# Editing a nanobody against an HxlR-type helix-turn-helix protein

The target is an HTH hxlR-type domain-containing protein from Hyphomicrobiales bacteria. Its site is a largely helical surface with adjoining loops, where a hydrophobic patch lies among acidic and basic side chains.

Target sequence: MSGAVVSLKNRMPGARREIDLAGLDFGNCPVRDMMQQIGGKWSTLLLEVLADRPYRFGELRRMIPDISQRMLTQTLRDLQRDGYIDREVFPTKPPSVEYSMTELGRSLYQPLSQLLNWAEANHDAVRAARSHFDSTDK

Starting nanobody (VHH) sequence: EVQLVESGGGLVQPGGSLTLSCAASGSTFRIFASAWYRQAPGKKRELVAGIYSYGITTYADSVKGRFTISRDNAKNSVYLQMNSLRAEDTAVYYCAVIYLGEPPDEHWGQGTLVTVSS

Folding the sequences together gives this model.
Amino acid sequence: MSGAVVSLKNRMPGARREIDLAGLDFGNCPVRDMMQQIGGKWSTLLLEVLADRPYRFGELRRMIPDISQRMLTQTLRDLQRDGYIDREVFPTKPPSVEYSMTELGRSLYQPLSQLLNWAEANHDAVRAARSHFDSTDK
Amino acid sequence: EVQLVESGGGLVQPGGSLTLSCAASGSTFRIFASAWYRQAPGKKRELVAGIYSYGITTYADSVKGRFTISRDNAKNSVYLQMNSLRAEDTAVYYCAVIYLGEPPDEHWGQGTLVTVSS
């Protein structure tokens, strides 16, 4: 009786590396990284304001008077660090600083604004579904 | 021309509730921010509640937990639900809206009287 030895060792070379989910670094996940950056309380409002036109720091404070100076400074730095806005210093007396949306920032804001509009419009429906689930989930 | 029409004011007993409404007409632009202010006799006008785009809200400390601001973008309307009313809430209530622009385009209503009395 012949015994055939069939080698299966070469069936799928390298395929496991392409779909290996072990060791995923969620810090490198583009969706999670972006959502963390823009998920701050004031980030979406600042992007909306800067989508309209460039603004100086004091003007931003006037448009959003409920933001603290520290929070405004930090939020603008974070948005600038990710390339969504630019900060430009003009040689006036005293020097003036303007913030403006970049092309990258505008490309982000377009789909983001649609999601935010959906969220505002559907907030009550989502809350109603949650309440129904909580009261009947037994 | 932007026009604001407030409604819902009136006389209510302490502990009662009222809903104020403010309907904006005459603009096709998105409202960036809306607010309710109030002014009692002999007092300065004070912010009661504000709502920004996408539903971000702020409240005066004196009304937190009792008042809720909301808006309906399809109707260009802003609401103030006032619960657990107190005599100190007696005032003329004003609606304000702000559109983006240079300068920002700010509009005010005529005011609606709320009286909280036994």
């Amino acid at each position: 009786m012949s015994g055939a030895v069939v080698s299966l060792k070469n069936r799928m070379p390298g395929a496991r590396r392409e779909i290996d989910l072990a060791g995923l670094d969620f810090g490198n996940c583009p969706v999670r990284d972006m959502m963390q950056q823009i998920g701050g309380k004031w980030s979406t409002l600042l992007l909306e304001v800067l989508a309209d036109r460039p603004y100086r720091f004091g003007e931003l404070r006037r448009m959003i008077p409920d933001i603290s100076q520290r929070m405004l400074t930090q939020t603008l730095r974070d948005l600038q660090r990710d390339g969504y806005i630019d900060r430009e210093v003009f040689p006036t007396k005293p020097p003036s600083v303007e913030y403006s949306m970049t092309e990258l920032g505008r490309s982000l804001y377009q789909p983001l604004s649609q999601l935010l509009n959906w969220a505002e419009a559907n907030h009550d429906a989502v809350r109603a579904a949650r309440s129904h689930f909580d009261s009947t989930d037994k | 021309e932007v026009q604001l029409v407030e409604s819902g004011g009136g006389l209510v007993q302490p502990g009662g509730s009222l809903t104020l409404s403010c309907a904006a007409s005459g603009s096709t632009f998105r409202i960036f921010a809306s607010a309710w202010y109030r002014q009692a006799p002999g007092k300065k006008r004070e912010l009661v509640a504000g709502i920004y785009s996408y539903g971000i809200t702020t409240y005066a400390d004196s009304v937190k937990g009792r008042f809720t601001i909301s808006r309906d973008n399809a109707k260009n309307s802003v609401y103030l639900q006032m619960n657990s009313l107190r005599a100190e809430d007696t005032a003329v209530y004003y609606c304000a809206v702000i559109y983006l622009g240079e300068p920002p385009d700010e509009h005010w209503g005529q005011g609606t009287l709320v009286t909280v009395s036994s």

Numbering runs sequentially along each chain and follows no antibody scheme. Every complex here is a computed model, and every binding outcome is a prediction, not a measurement. Each step edits the binder and is compared with the working design, the best variant up to that point.

## The hydrophobic patch and its rim

Step 1 is F32L in CDR1, where Phe32 rests against target Leu45, Glu48, Val49, Met63 and Ile64. The edit is expected to reduce affinity. Leucine no longer reaches target Glu48 or Ile64, and binder Ile56 shifts from target Leu45 to Trp42. The smaller side chain probably underfills the patch.

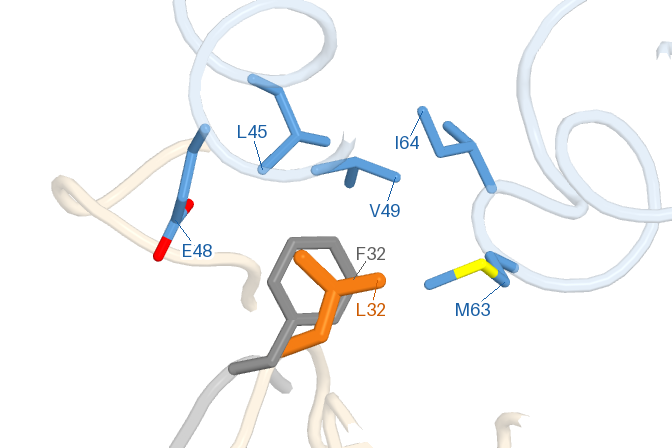
F32L is shown with the old side chain in gray, the new one in orange, and target Leu45, Glu48, Val49, Met63 and Ile64 in blue. The close-ups each come from a single predicted structure, whose polar contacts are dashed; the text counts only contacts that most of the models share.

Step 2, L100R, replaces a CDR3 leucine that lies against target Asp52. The predicted effect is strongly negative, and the variant has no reliable placement on the target. Although arginine could in principle pair with the aspartate, a long, charged chain may be hard to accommodate beside the hydrophobic patch.

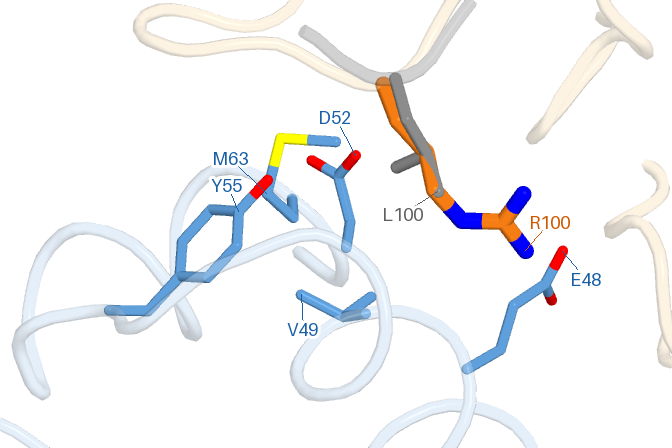
L100R is laid onto the earlier design's pose, near target Glu48, Val49, Asp52, Tyr55 and Met63.

Step 3 makes T58N in CDR2, where Thr58 touches and hydrogen-bonds to target Asp66. This is predicted to be neutral. Asparagine keeps both interactions, and binder Ile56 picks up target Trp42. Either small polar residue seems to serve, and the working design keeps threonine.

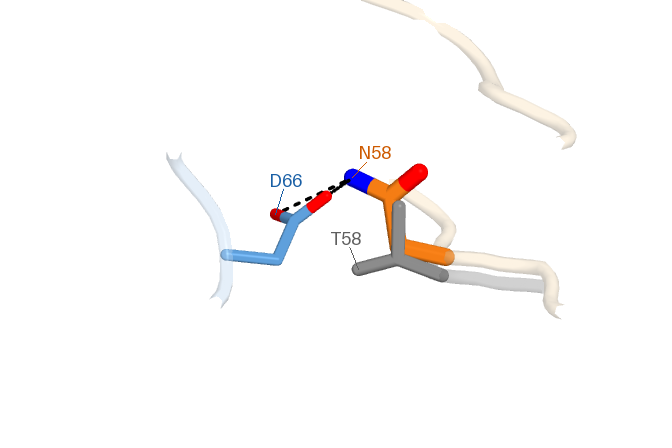
T58N is shown beside target Asp66.

Step 4, F32W, enlarges the ring that sits on the patch around target Leu45 and Met63. The variant is a far poorer predicted binder and yields no dependable complex. Together with the leucine result, this suggests a space closely matched to a phenyl ring.

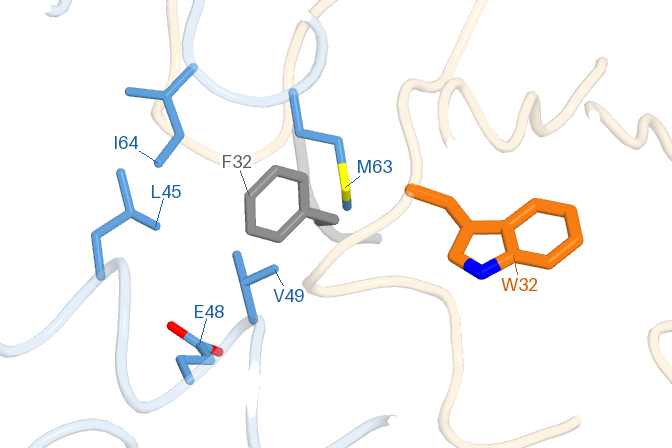
F32W is shown among target Leu45, Glu48, Val49, Met63 and Ile64.

## The periphery of CDR3 and CDR2

Step 5 is D105G, at a CDR3 aspartate with no lasting target contact. It is expected to enhance affinity and enters the working design. Glycine makes no steady contact either, but others appear: binder Leu47 meets target Asp66, binder Thr58 meets target Trp42, and binder Pro104 meets target Arg53. The benefit looks indirect, perhaps from removing a negative charge near a site rich in carboxylates.

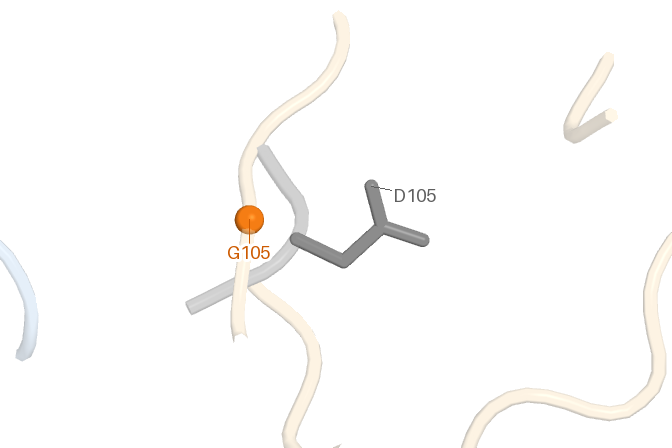
D105G is shown with the old binder laid onto the new pose and no target residue close enough to draw.

Step 6, T57N, alters a CDR2 threonine that only grazes target Lys41. By the model, the variant is less likely to bind. Asparagine grazes the same lysine, and binder Tyr52 gains contact with target Trp42, so the contacts do not explain the decline.

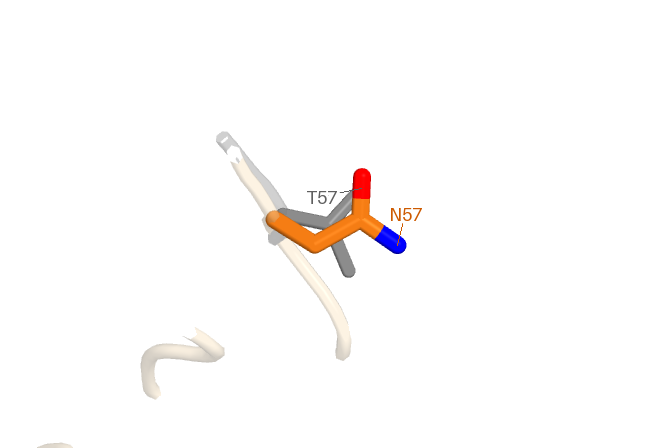
T57N is shown with no target residue within drawing range.

Step 7 makes E102M in CDR3, where Glu102 has only marginal contact with target Arg53. The predicted effect is positive, and the edit is carried forward. Methionine finds no steady partner, while binder Pro104 gains target Glu59 and binder Tyr52 gains target Trp42. Shedding another negative charge may ease the loop's approach to the target's acidic residues.

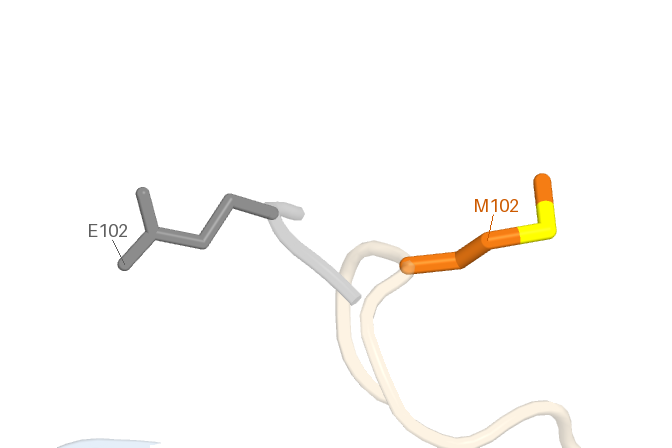
E102M is shown with the old binder laid onto the new pose and no target residue near enough to include.

Step 8, E106P, replaces a CDR3 glutamate that leans on target Pro65. Predicted affinity is essentially unchanged, and Glu106 stays. Proline gives up that contact and just brushes target Arg62. Removing an acid from this loop is therefore not always enough, possibly because here the lost contact offsets any gain.

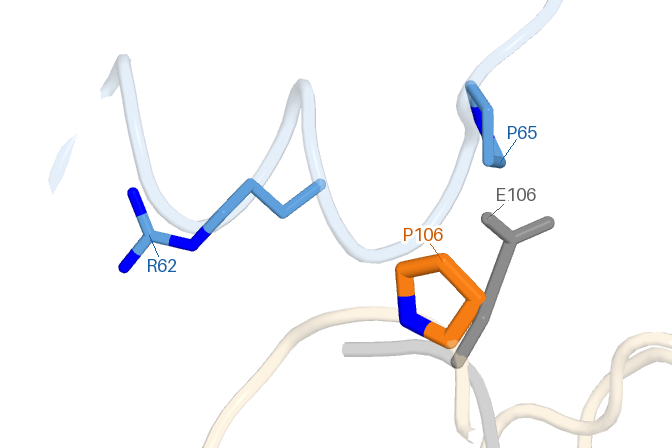
E106P is shown with target Arg62 and Pro65.

## The central aromatic residues and their surroundings

Step 9 combines F32L and Y52L. Binder Phe32 covers the hydrophobic patch, while Tyr52 in CDR2 lies against target Trp42, Leu45, Ile64, Pro65 and Asp66, hydrogen-bonding to that aspartate's side chain and backbone. The pair is predicted to be strongly deleterious, and no trustworthy arrangement emerges. Two leucines probably cannot replace the broad rings and the hydroxyl, though this step does not separate their effects.

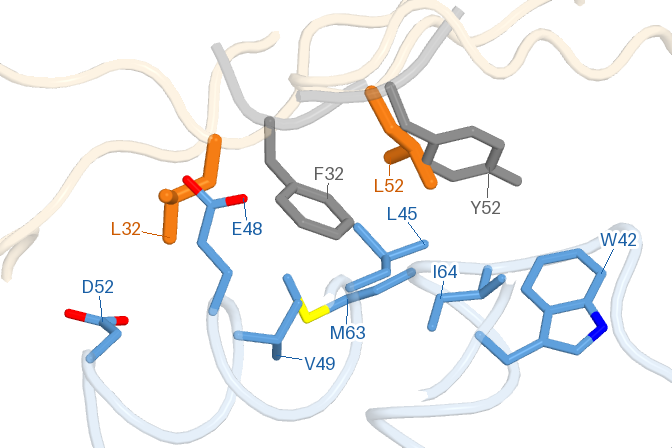
F32L and Y52L are shown with target Trp42, Leu45, Glu48, Val49, Asp52, Met63 and Ile64.

Step 10 is G105R, at a CDR3 glycine that now skims target Arg62. The predicted effect is neutral, so glycine remains. Arginine has no stable partner, although binder Pro104 gains a backbone hydrogen bond to target Arg62. With such different residues performing alike, the gain in step 5 more plausibly comes from losing aspartate than from glycine's flexibility.

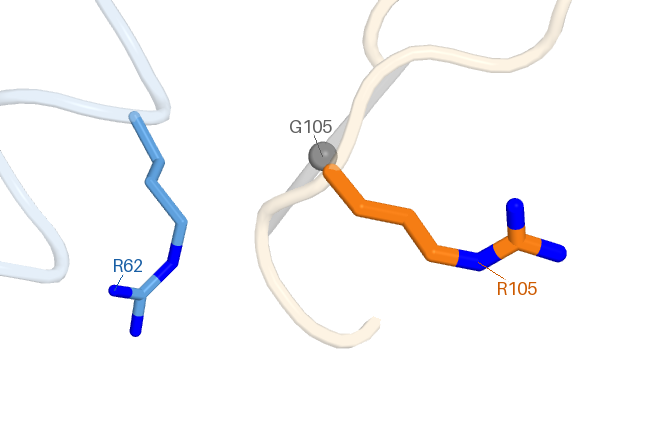
G105R is shown near target Arg62.

Step 11 tries F32W with Met102 and Gly105 now in the binder, and Phe32 still touching target Leu45, Glu48, Val49, Met63 and Ile64. The edit is expected to reduce affinity sharply. Tryptophan hydrogen-bonds to the backbone of target Met63 but loses Ile64, and binder Tyr52 loses target Trp42. The bulkier ring likely disturbs the fit by more than a hydrogen bond can repay.

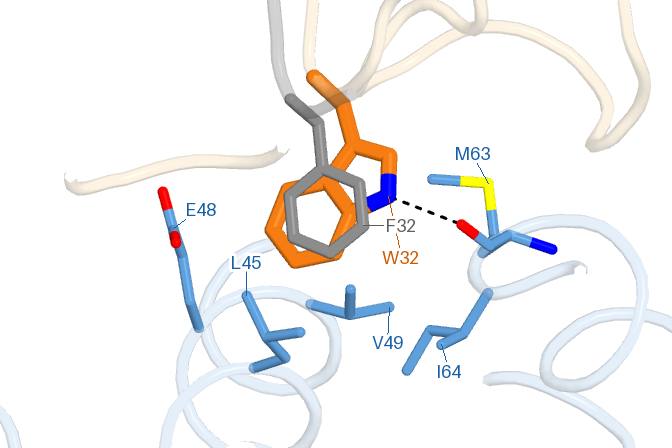
F32W is shown against target Leu45, Glu48, Val49, Met63 and Ile64.

## CDR2 and CDR1 across the helical face

Step 12, I56Y, changes a CDR2 isoleucine seated against target Lys41 and Leu45. The model makes this variant far less likely to bind and cannot place it with any certainty. A long, rigid aromatic side chain may crowd the helix where compact isoleucine fits.

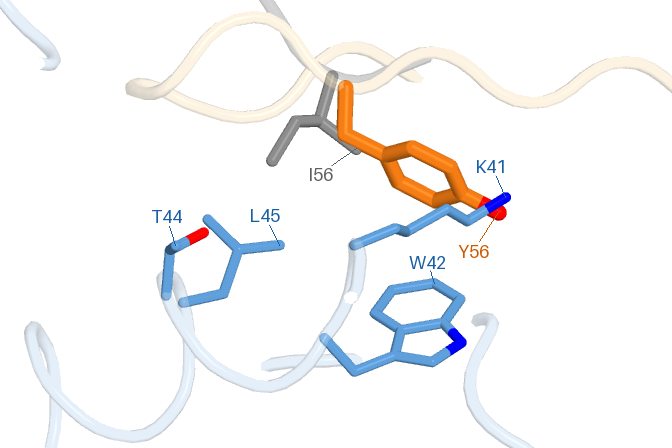
I56Y is laid onto the earlier design's pose, beside target Lys41, Trp42, Thr44 and Leu45.

Step 13 makes G55T, at a CDR2 glycine in faint contact with target Glu120. The result is an equivalent predicted binder and is not kept. Threonine rests on that glutamate and hydrogen-bonds to it through both side chain and backbone, but binder Tyr54 loses target Glu48. The changes may cancel, and exposed hydrogen bonds often add little because they replace bonds to water.

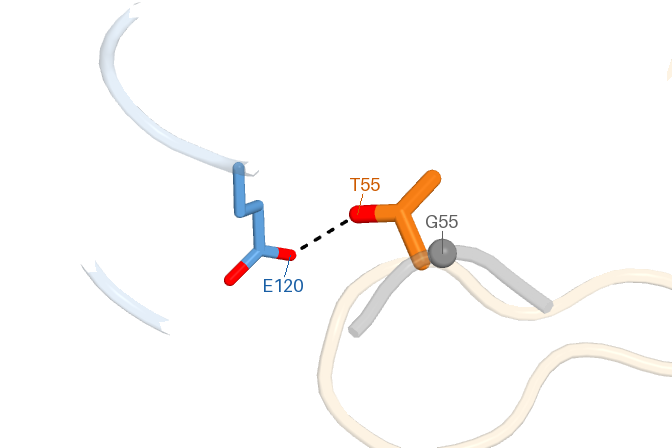
G55T is shown next to target Glu120.

Step 14 pairs F32L with T58V. Binder Phe32 occupies the hydrophobic patch, and binder Thr58 touches target Trp42 and Asp66, hydrogen-bonding to the latter. The predicted effect is strongly negative. Leucine again misses target Glu48 and Ile64, while valine still touches target Asp66 but loses the hydrogen bond and Trp42. Elsewhere, binder Ile56 gains target Trp42 and binder Pro104 loses target Tyr55. The drop exceeds that of F32L alone, hinting that a polar group at position 58 matters, although step 1 uses a different background.

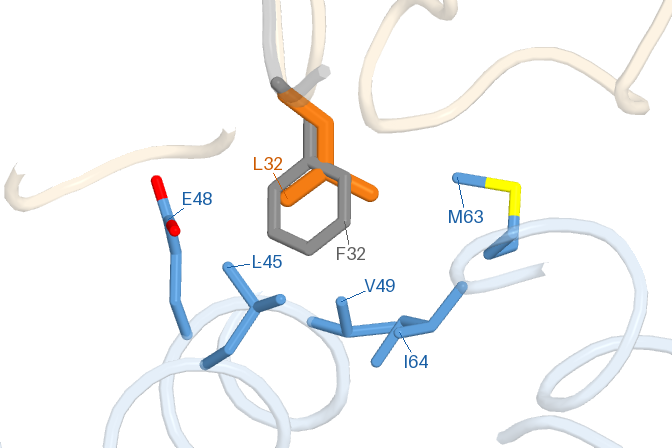
The F32L edit is shown with target Leu45, Glu48, Val49, Met63 and Ile64.

Step 15 combines A33F and Y54W. Ala33 in CDR1 has no persistent contact, while Tyr54 in CDR2 touches target Glu48, Leu116 and Asn117 and hydrogen-bonds to target Tyr109. The pair is predicted to be beneficial, and both edits join the working design. Binder Phe33 reaches target Pro65. Binder Trp54 spreads over target Thr44, Glu48, Tyr109, Ser113 and Leu116, with its hydrogen bond going to Asn117. Both larger rings plausibly bury more surface, but neither can be credited alone.

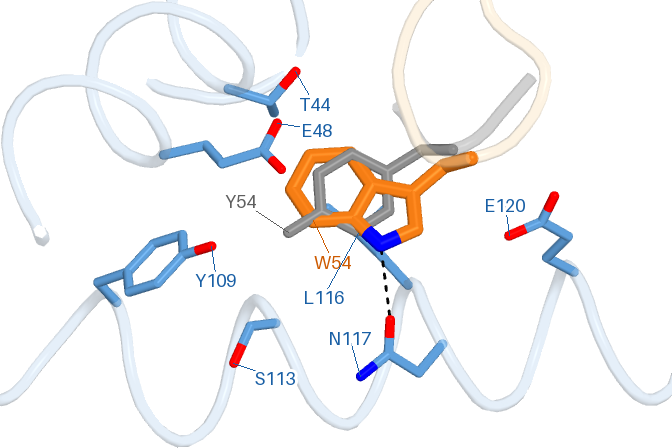
The Y54W edit is shown with target Thr44, Glu48, Tyr109, Ser113, Leu116, Asn117 and Glu120.

Step 16, Y52F, removes the hydroxyl from a ring that touches target Leu45, Ile64, Pro65 and Asp66 and hydrogen-bonds to that aspartate. The variant is a much poorer predicted binder, with no well-defined complex, so tyrosine stays. Since only the hydroxyl differs, its bond to target Asp66 is probably an important anchor.

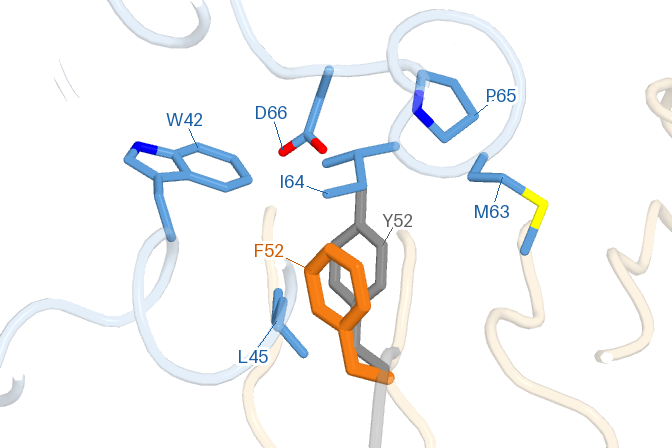
Y52F is laid onto the earlier design's pose, among target Trp42, Leu45, Met63, Ile64, Pro65 and Asp66.

## The whole interface

The best design overall carries A33F, Y54W, E102M and D105G. It is a far better predicted binder than the start, and its interface is modeled with confidence.

Final sequence: EVQLVESGGGLVQPGGSLTLSCAASGSTFRIFFSAWYRQAPGKKRELVAGIYSWGITTYADSVKGRFTISRDNAKNSVYLQMNSLRAEDTAVYYCAVIYLGMPPGEHWGQGTLVTVSS

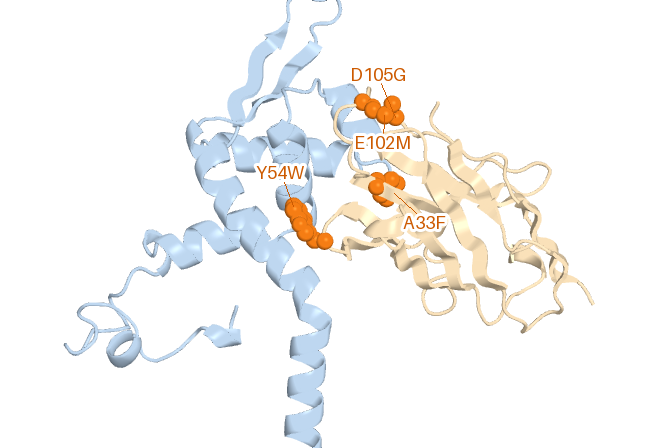
The final complex shows the target in pale blue and the binder in pale orange, with side chains that differ from the start as orange spheres.

The predictions favor a binder built around closely fitted aromatic residues. Position 32 prefers phenylalanine on the patch formed by target Leu45, Val49, Met63 and Ile64, and position 52 prefers tyrosine, whose hydroxyl reaches target Asp66. Threonine or asparagine at 58 supplies another hydrogen bond to that aspartate. Aliphatic side chains suit positions 56 and 100, while binder Phe33 and Trp54, tested only together, extend coverage over target Pro65 and the helix bearing Leu116.

Unedited positions complete the modeled interface, though their importance is untested. Binder Arg30 and Ser53 engage target Glu48, binder Arg71 forms a salt bridge with target Glu120, and binder Ile98 and Pro104 rest on target Met63.

At the edge of CDR3, the predictions favor non-acidic residues at 102 and 105, even without direct contact. They disfavor leucine or tryptophan at 32, loss of the hydroxyl at 52, tyrosine at 56, asparagine at 57 and arginine at 100.